The difficulty with this site is that it wants two kinds of chemistry side by side. The target is a peptidoglycan recognition protein family domain from Roseospira, and proteins of this family are best known for recognising bacterial cell wall. The surface in question has greasy patches, built from tryptophans, leucines and isoleucines, threaded through with a lot of arginine. A binder has to cover the grease without stranding the positive charges. The structures and the binding outcomes below all came out of a structure prediction model; nothing here was measured.

Target: MSVVAPSHYASHPPGREVRRVFLHCSASDGEGSPYEGEALVRTVRAWHLARGWSDVGYHYLIDHGGRTMTGRPLGRIPAAQRGHNTGSVAIMVHDGRTTFPPPALDACRALCGAIDAHHGGRVTFHGHREVDPRKTCPVFDYRALLGLDSGGRMPAADDVPAPVPPPKPRLPMDHDDHREVAEVIDEDAWSIEALAIPIDTPLGRTLHARRERSLAIARQIAAL

The binder is a 63-residue helical miniprotein. Its first helix lies along the greasy patches, and acidic residues in helix 2 and the loop after it face the arginines.

Starting binder: SLEEIIFLILFREFIREFARVRGIDPDEEFAGDPDNPLFLKLFSVFTKVFYSPDDSFLKDVSF

The predicted pose of the binder on its target:
């Protein structure tokens, strides 16, 4: 993960179809995080890994100071809005328990503007609450922030930009190979082996016994 | 604490093993839904697994 400028998107294109950008906040959970920068990303990643996900769900995270950090690789679909992840990019703005600071909102607008420009105005922008009626996420008024029309499009930077062809289908792309490598690396970072507890110690034996029991129970209840 | 870290790692493995057997993708099934009923049930079951050596609670579990 790293702190990036809005131009990061154009220099790291997803290599997959992107039609929509979804906006999120971190504080809908009620326990606001005091973390900023890389610590914010690590904390949110830990929450998502604990839910069984392969990585942090968002592609970009923006802290209170307007620092834009990378999360999930852009080549992968996000884990951000159930049923609506395919064809999307997900951005989280920290947080939502209080008013969002102007630097964070300015960074969000700049990033969205860069994404919109890259796609020639062909993407639409949405809040998480648009697809989950139980939520107020992302809390802030993203429509006003981005100047969205009724369909969720940002205003054109020029009068009428030349049509941008959709990214070519990535049918020959070996996404499975890249995904497998990324998942192994991420899972190795969050595994019993990453704890480096020798198996031949009392703690190591106990830990592995607990692991085997919990996996056996998971298999048992999955069969119900 | 070390116990909390162990809890999270084992819970992650528990969910992923459940999902593997059911043929579901946790990234798709649980994404952006902290109130997901399946997730909450898996969390409840795992908490009992982690803190109780006795499997008797499994009699009442259904999915």
């Amino acid at each position: 993960m790293s702190v990036v400028a809005p131009s990061h998107y154009a220099s790291h294109p997803p290599g997959r179809e992107v039609r929509r950008v979804f906006l999120h906040c971190s504080a809908s959970d009620g326990e606001g995080s005091p973390y900023e920068g890389e610590a914010l990303v690590r904390t949110v990643r830990a929450w998502h890994l604990a839910r069984g996900w392969s990585d942090v769900g968002y592609h970009y995270l923006i802290d209170h100071g307007g620092r834009t950090m990378t999360g999930r690789p852009l080549g992968r679909i996000p884990a951000a809005q159930r049923g609506h992840n395919t064809g999307s990019v997900a951005i989280m703005v920290h947080d939502g328990r209080t008013t969002f600071p102007p630097p964070a909102l300015d960074a969000c607008r700049a990033l969205c503007g860069a994404i919109d420009a890259h796609h020639g105005g062909r993407v639409t922008f949405h809040g998480h609450r648009e697809v989950d009626p139980r939520k107020t996420c992302p809390v802030f008024d993203y429509r006003a922030l981005l100047g969205l029309d009724s369909g969720g499009r940002m205003p054109a930077a020029d009068d009428v930009p030349a049509p941008v062809p959709p990214p070519k289908p990535r049918l020959p792309m070996d996404h499975d190979d890249h995904r497998e490598v990324a998942e192994v690396i991420d899972e190795d970072a969050w595994s019993i082996e990453a704890l480096a507890i020798p198996i031949d110690t009392p703690l190591g034996r106990t830990l592995h016994a607990r692991r085997e029991r919990s996996l056996a129970i998971a298999r048992q209840i999955a069969a119900l | 604490s070390l116990e909390e870290i162990i809890f999270l790692i084992l819970f992650r493995e528990f969910i992923r093993e459940f999902a593997r057997v059911r043929g579901i993708d946790p990234d798709e099934e649980f994404a952006g839904d902290p109130d997901n009923p399946l997730f909450l049930k898996l969390f409840s079951v795992f908490t009992k697994v982690f803190y109780s050596p006795d499997d008797s609670f499994l009699k009442d579990v259904s999915f």

Each candidate below was built on the working design, meaning the best one so far, and compared with it.

The first candidate put leucine in place of Phe11 (helix 1) and aspartate in place of Pro34 (the loop after helix 2). Bearing both substitutions, the binder was predicted to bind the target more strongly, so both were carried forward. Phe11 had only grazed the target's Ala50, while Leu11 packed against it steadily. Asp34, like the proline, made only light contact with the target's Arg51 and Lys135, though a negative charge plausibly suits those two positive neighbours. The pair came together, so the credit can't be split.

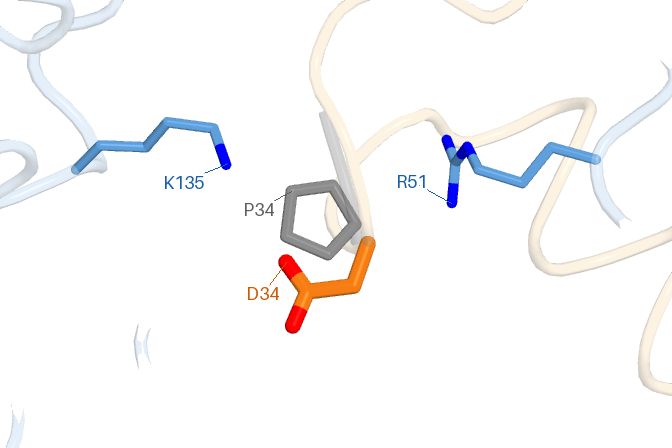
Aspartate in place of Pro34, with the old side chain in gray, the new one in orange and the target's Arg51 and Lys135 in blue. In every panel, a dashed line is a polar contact in that particular model; a bond that most other predictions lack is treated as absent in the text.

Next came isoleucine in place of Phe14 (helix 1) and leucine in place of Phe30 (helix 2). The double change seemed to hurt predicted binding, and the working design stayed put. Phe14 had packed on the target's Ser214, Ile217, Ala218 and Ile221; Ile14 kept only Ser214 and Ala218. Leu30 lost the packing that Phe30 had on the target's Trp53. My inference is that the smaller side chains covered less of the greasy surface.

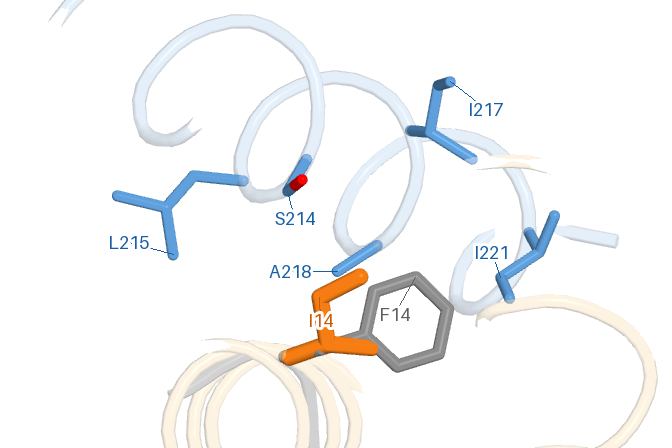
Isoleucine in place of Phe14, with the target's Ser214, Leu215, Ile217, Ala218 and Ile221.

Another candidate carried glutamine in place of Glu13 (helix 1) and phenylalanine in place of Asp54 (the loop before helix 4). The likely effect of this pair was that binding got neither clearly stronger nor weaker in the model, so neither swap was kept. Glu13 had a salt bridge with the target's Arg211 but also sat near the target's Glu193, a like charge. Gln13 still hydrogen-bonded to Arg211, and losing the repulsion may have offset losing the salt bridge. Phe54 gained a hydrogen bond from its own backbone to the target's Arg213.

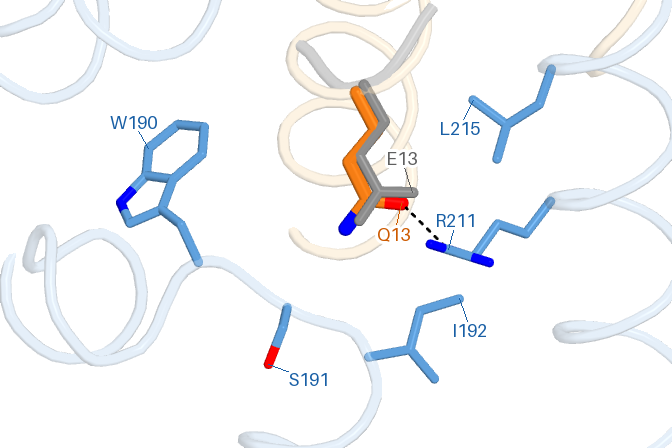
Glutamine in place of Glu13, with the target's Trp190, Ser191, Ile192, Arg211 and Leu215.

Then three swaps in helix 1: valine in place of Ile9, valine in place of Leu10 and tyrosine in place of Arg12. The way I see it, this trio was a heavy loss for predicted binding, and it was dropped. Val9 no longer packed on the target's Ile192 and Leu195, and Val10 also let go of Ile192. Arg12 had hydrogen-bonded through its side chain to the backbone of the target's Leu49 and Trp53; Tyr12 still packed on Leu49 and Trp190 but made neither bond. Trimmed grease and lost hydrogen bonds could both have contributed.

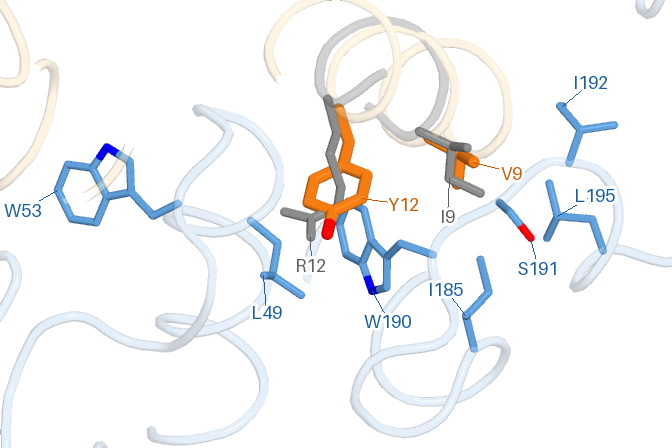
Tyrosine in place of Arg12 and valine in place of Ile9, with the target's Leu49, Trp53, Ile185, Trp190, Ser191, Ile192 and Leu195.

The next candidate had valine in place of Arg12 and glutamate in place of Asp55 (the loop before helix 4). With both in place, the binder was predicted to bind the target less strongly, and the working design was unchanged. Val12 packed on the target's Leu49 and Ala50 but lost both backbone hydrogen bonds and the contact with Trp190. Glu55 kept the salt bridge with the target's Arg213 and added some packing, so I'd suspect position 12, where valine has no polar group to replace what arginine offered.

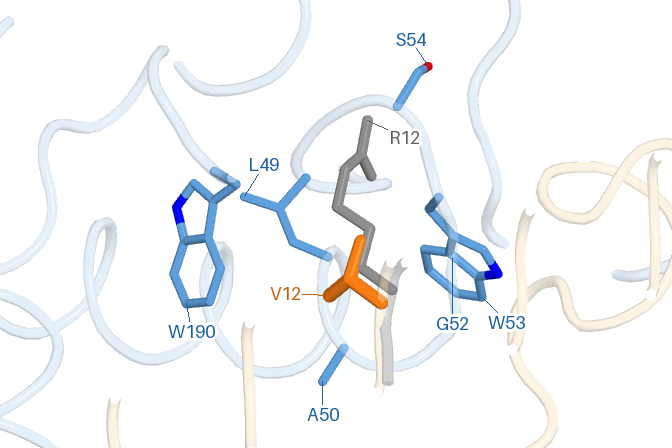
Valine in place of Arg12, with the target's Leu49, Ala50, Gly52, Trp53, Ser54 and Trp190.

After that, leucine in place of Phe39 (helix 3) and threonine in place of Ser52 (the loop after helix 3). The change seemed to do next to nothing to predicted binding, and it was not carried forward. Leu39 still packed on the target's Arg51, and Thr52 kept its backbone hydrogen bond to the target's Arg213. Both swaps preserved the general character of the side chain, which fits the flat result.

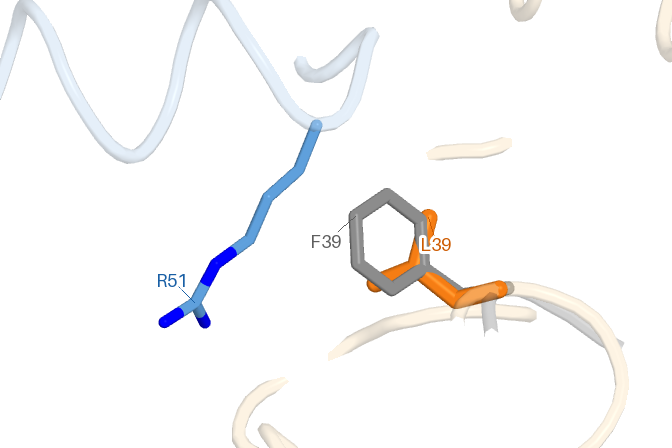
Leucine in place of Phe39, with the target's Arg51.

Two acidic residues went at once in the next candidate: serine in place of Glu13 and isoleucine in place of Glu29 (helix 2). The likely effect was that binding got much weaker, by the model's reckoning, so the working design held. Ser13 merely brushed the target's Ile192, Arg211 and Leu215. Glu29 had made a salt bridge and a backbone hydrogen bond with the target's Arg82, and Ile29 had no steady contact at all. The whole binder also shifted, plausibly because two charge pairings with arginine had gone.

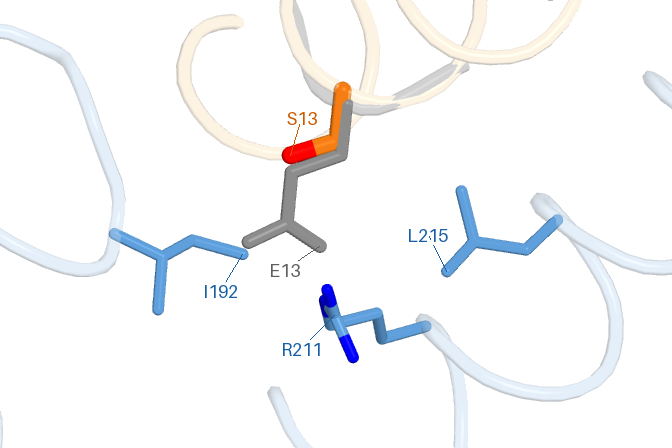
Serine in place of Glu13, with the old binder laid onto the new pose and the target's Ile192, Arg211 and Leu215 drawn.

Next up were leucine in place of Ile6 (helix 1), methionine in place of Pro26 and glycine in place of Glu28 (both helix 2). The way I see it, the set was a severe loss for predicted binding, and none of it was kept. The model couldn't settle on a reliable placement for this binder, so there are no new contacts to read. Before the change, Ile6 packed on the target's Leu207 and Pro26 on Gly52, while Glu28 hardly met the target. Glycine does loosen helices, which may be part of it.

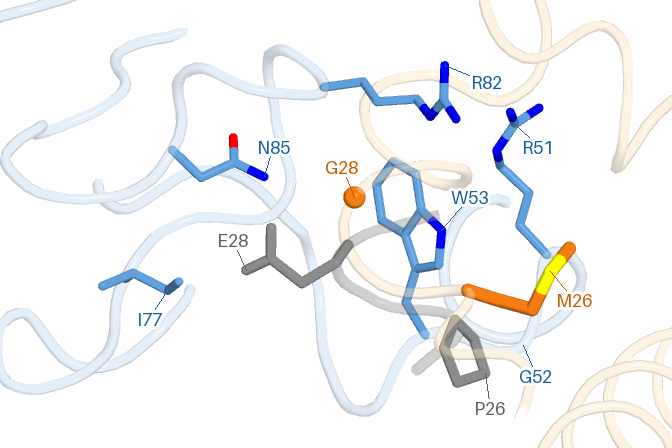
Glycine in place of Glu28 and methionine in place of Pro26, laid onto the earlier design's pose, with the target's Arg51, Gly52, Trp53, Ile77, Arg82 and Asn85.

Then leucine in place of Ile9, glycine in place of Glu13 and leucine in place of Ala31 (the loop after helix 2). Bearing these three, the binder was predicted to bind less strongly, and the working design stood. Leu9 kept every contact Ile9 had. Leu31 reached more of the target than Ala31 did, touching Trp53, Ala79, Ala80, Gln81 and Arg82. But Gly13 lost the salt bridge with Arg211, and nearby Glu29 lost its backbone hydrogen bond to Arg82. Lost polar pairing may have outweighed the extra grease.

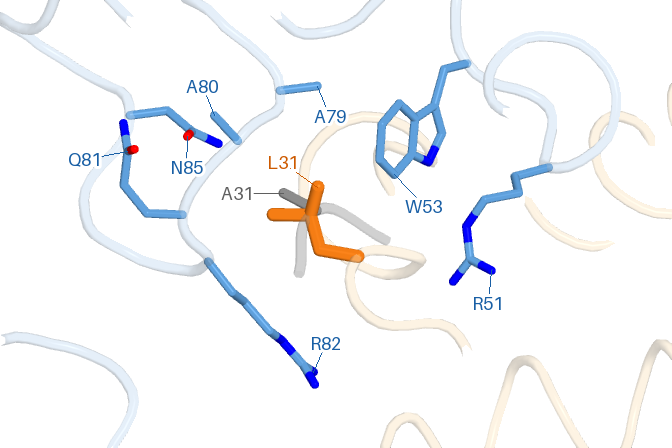
Leucine in place of Ala31, with the target's Arg51, Trp53, Ala79, Ala80, Gln81, Arg82 and Asn85.

Another triple followed: glutamate in place of Val21 (helix 1), leucine in place of Phe39 and isoleucine in place of Val49 (both helix 3). The combined change seemed to hurt predicted binding badly, and it was set aside. Again there was no dependable pose to inspect. Val21 had packed on the target's Arg219 and Ala222, and a charge may sit poorly against Ala222, although Arg219 should welcome one. The contacts don't settle which swap did the damage.

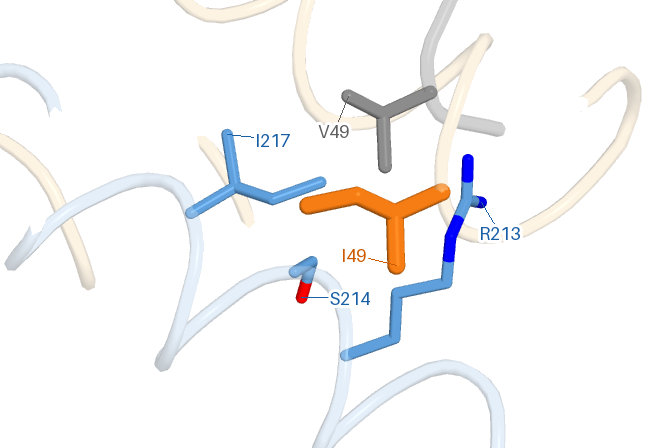
Isoleucine in place of Val49, laid onto the earlier design's pose, with the target's Arg213, Ser214 and Ile217.

The next candidate had arginine in place of Ile9, methionine in place of Phe14 and lysine in place of Gly32 (the loop after helix 2). The likely effect was that binding got far weaker in the model, so nothing was carried forward. Lys32 did find partners, with a salt bridge to the target's Asp29 and hydrogen bonds to Ser28 and Tyr58. Against that, Arg9 lost the target's Ser191 and Ile192, and Met14 lost Ile217 and Ile221. Putting a charge into a greasy contact is a likely cost.

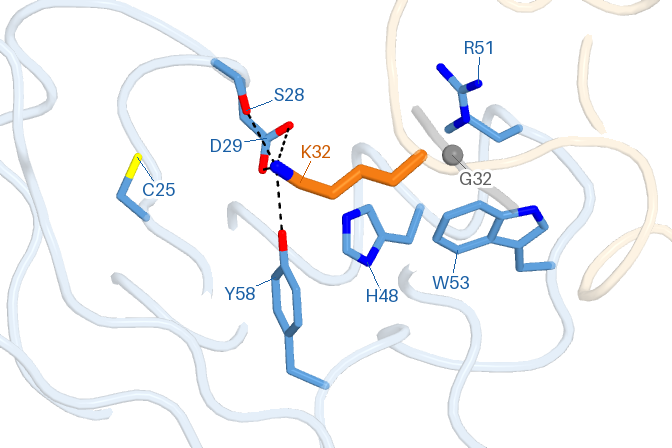
Lysine in place of Gly32, with the target's Cys25, Ser28, Asp29, His48, Arg51, Trp53 and Tyr58.

Then asparagine in place of Arg16, asparagine in place of Phe18 (both helix 1) and histidine in place of Glu29. The way I see it, this was another large loss for predicted binding, and the working design remained. No trustworthy pose emerged. What was at stake was Arg16's side-chain hydrogen bond to the backbone of the target's Gly52, Phe18's packing on Ile221 and Ala222, and Glu29's salt bridge with Arg82. Polar asparagine is a poor stand-in for phenylalanine on a greasy surface.

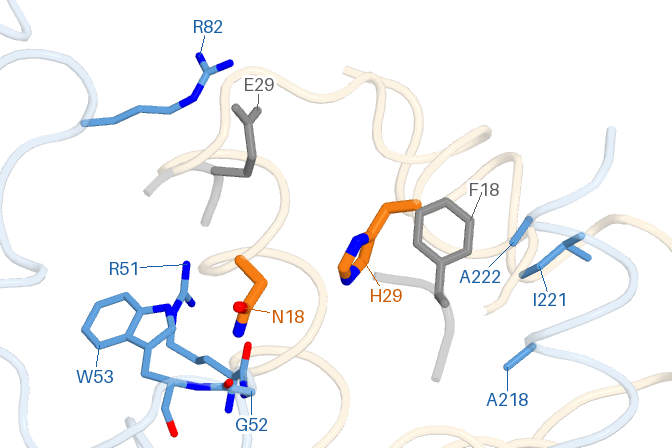
Histidine in place of Glu29 and asparagine in place of Phe18, laid onto the earlier design's pose, with the target's Arg51, Gly52, Trp53, Arg82, Ala218, Ile221 and Ala222.

Next, proline in place of Leu8, valine in place of Ile15 (both helix 1) and isoleucine in place of Val49. With all three, the binder was predicted to bind more strongly, and they joined the working design. Pro8 still packed on the target's Trp190 but left Ala50, Val15 kept Gly52 but left Arg51, and Ile49 held the same contacts as Val49. Elsewhere, Leu2 now packed on the target's Leu203, while Phe30 came off Trp53. These gains and losses don't clearly explain the improvement, and no single swap can claim it.

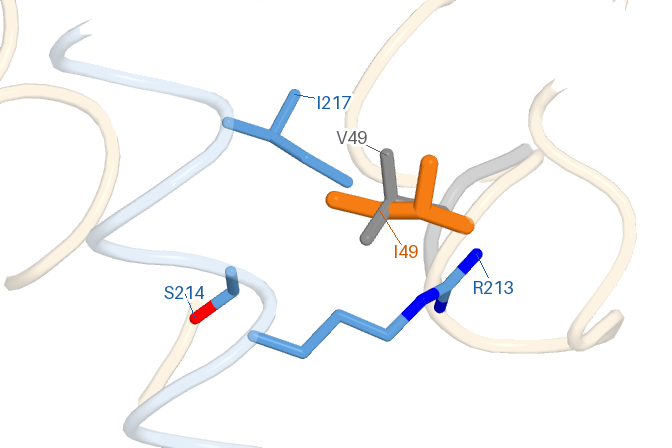
Isoleucine in place of Val49, with the target's Arg213, Ser214 and Ile217.

On that new base came arginine in place of Glu13 and valine in place of Phe14. The pair seemed to hurt predicted binding a great deal, and it was rejected. Arg13 sat close to the target's Arg211, so an attraction became a repulsion. Val14 packed only on Ala218, losing Ser214, Ile217 and Ile221. The pose shifted too, and Pro8 and Arg12 both came away from Trp190.

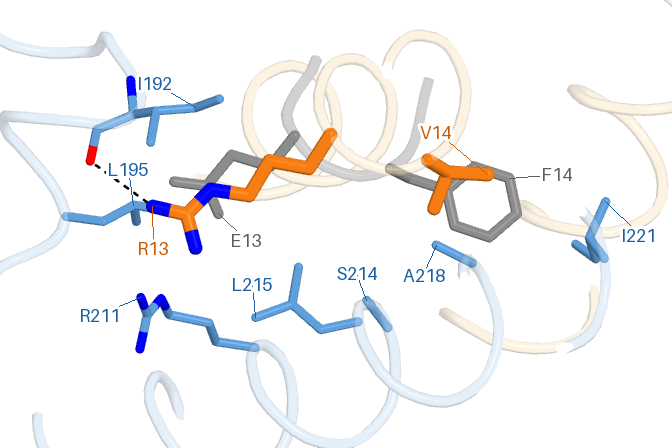
Arginine in place of Glu13 and valine in place of Phe14, with the target's Ile192, Leu195, Arg211, Ser214, Leu215, Ala218 and Ile221.

The following candidate put isoleucine back in place of Val15 and phenylalanine in place of Asp34. The likely effect was that binding got much weaker, again as predicted, and the working design stayed. Ile15 packed on the target's Gly52 just as Val15 had. Asp34 had by now formed a salt bridge with Lys135 and a backbone hydrogen bond to Arg51; Phe34 only skimmed both. The lost charge pairing is the likelier culprit, though the two swaps weren't separated.

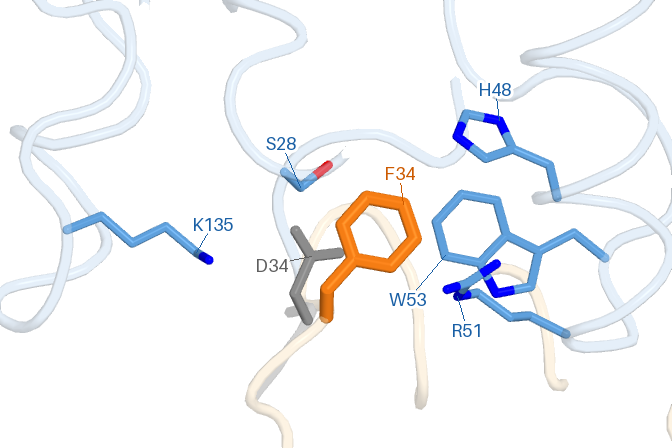
Phenylalanine in place of Asp34, with the target's Ser28, His48, Arg51, Trp53 and Lys135.

The last candidate had histidine in place of Arg16, glutamate in place of Asp27 (helix 2) and histidine in place of Phe39. The way I see it, it was a large loss for predicted binding, and it was not adopted. His16 kept the hydrogen bond to Gly52's backbone but not the packing. Glu27 kept its salt bridges with the target's Arg72 and Arg76 but lost its packing on Trp53. His39 still packed on Arg51. Pro8 and Ile9 also came off Trp190, and the longer acid may simply have fitted less well.

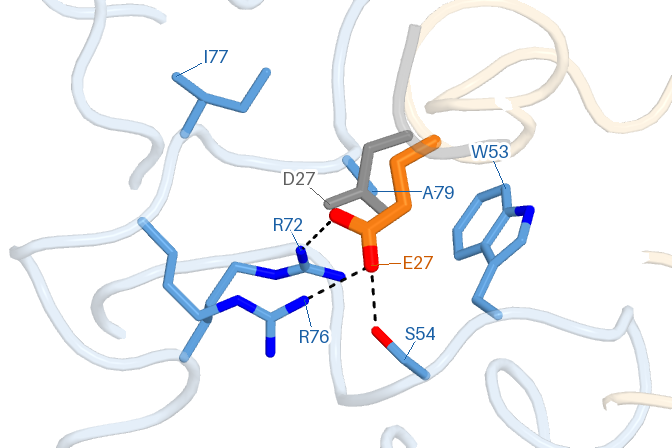
Glutamate in place of Asp27, with the target's Trp53, Ser54, Arg72, Arg76, Ile77 and Ala79.

That left the binder with Pro8, Leu11, Val15, Asp34 and Ile49 as the best of the series, predicted to bind far more strongly than the starting one.

Final binder: SLEEIIFPILLREFVREFARVRGIDPDEEFAGDDDNPLFLKLFSVFTKIFYSPDDSFLKDVSF

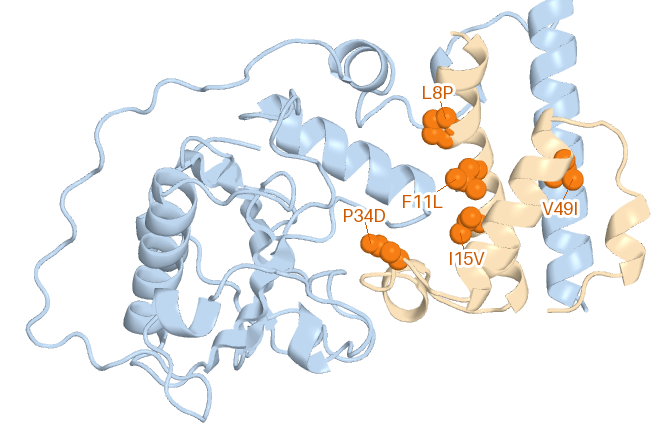
The whole final complex, target in pale blue and binder in pale orange, with the side chains that differ from the start as orange spheres.

So what does this target want? The predictions favor a greasy face on helix 1. Position 14 looks best as phenylalanine: isoleucine, methionine and valine each lost the target's Ile217 and Ile221, always in candidates that fared worse. Position 9 wants an aliphatic side chain on Trp190 and Leu195; arginine there went with a large loss, and leucine kept the contacts, so its candidate's decline probably lay elsewhere. Arg12 and Arg16 look worth keeping for their hydrogen bonds to the target's backbone, although histidine at 16 kept its bond in a candidate that still failed.

Facing the arginines, the predictions favor acids: Asp27 for Arg72 and Arg76, Glu29 for Arg82, and Asp34 near Arg51 and Lys135. At position 13, glutamate or glutamine seems fine opposite Arg211, while serine, glycine and arginine all appeared in weaker candidates. Position 39 tolerated leucine in one pairing, and Ile49 turned up in both a failure and a success, so it isn't harmful in itself. What to avoid is trimming Phe14, putting positive charge beside Arg211, or trading the acids for greasy residues. Extra contacts alone, as with Leu31 and Lys32, didn't rescue a candidate. Most swaps travelled in company, so treat these as leanings to test one at a time.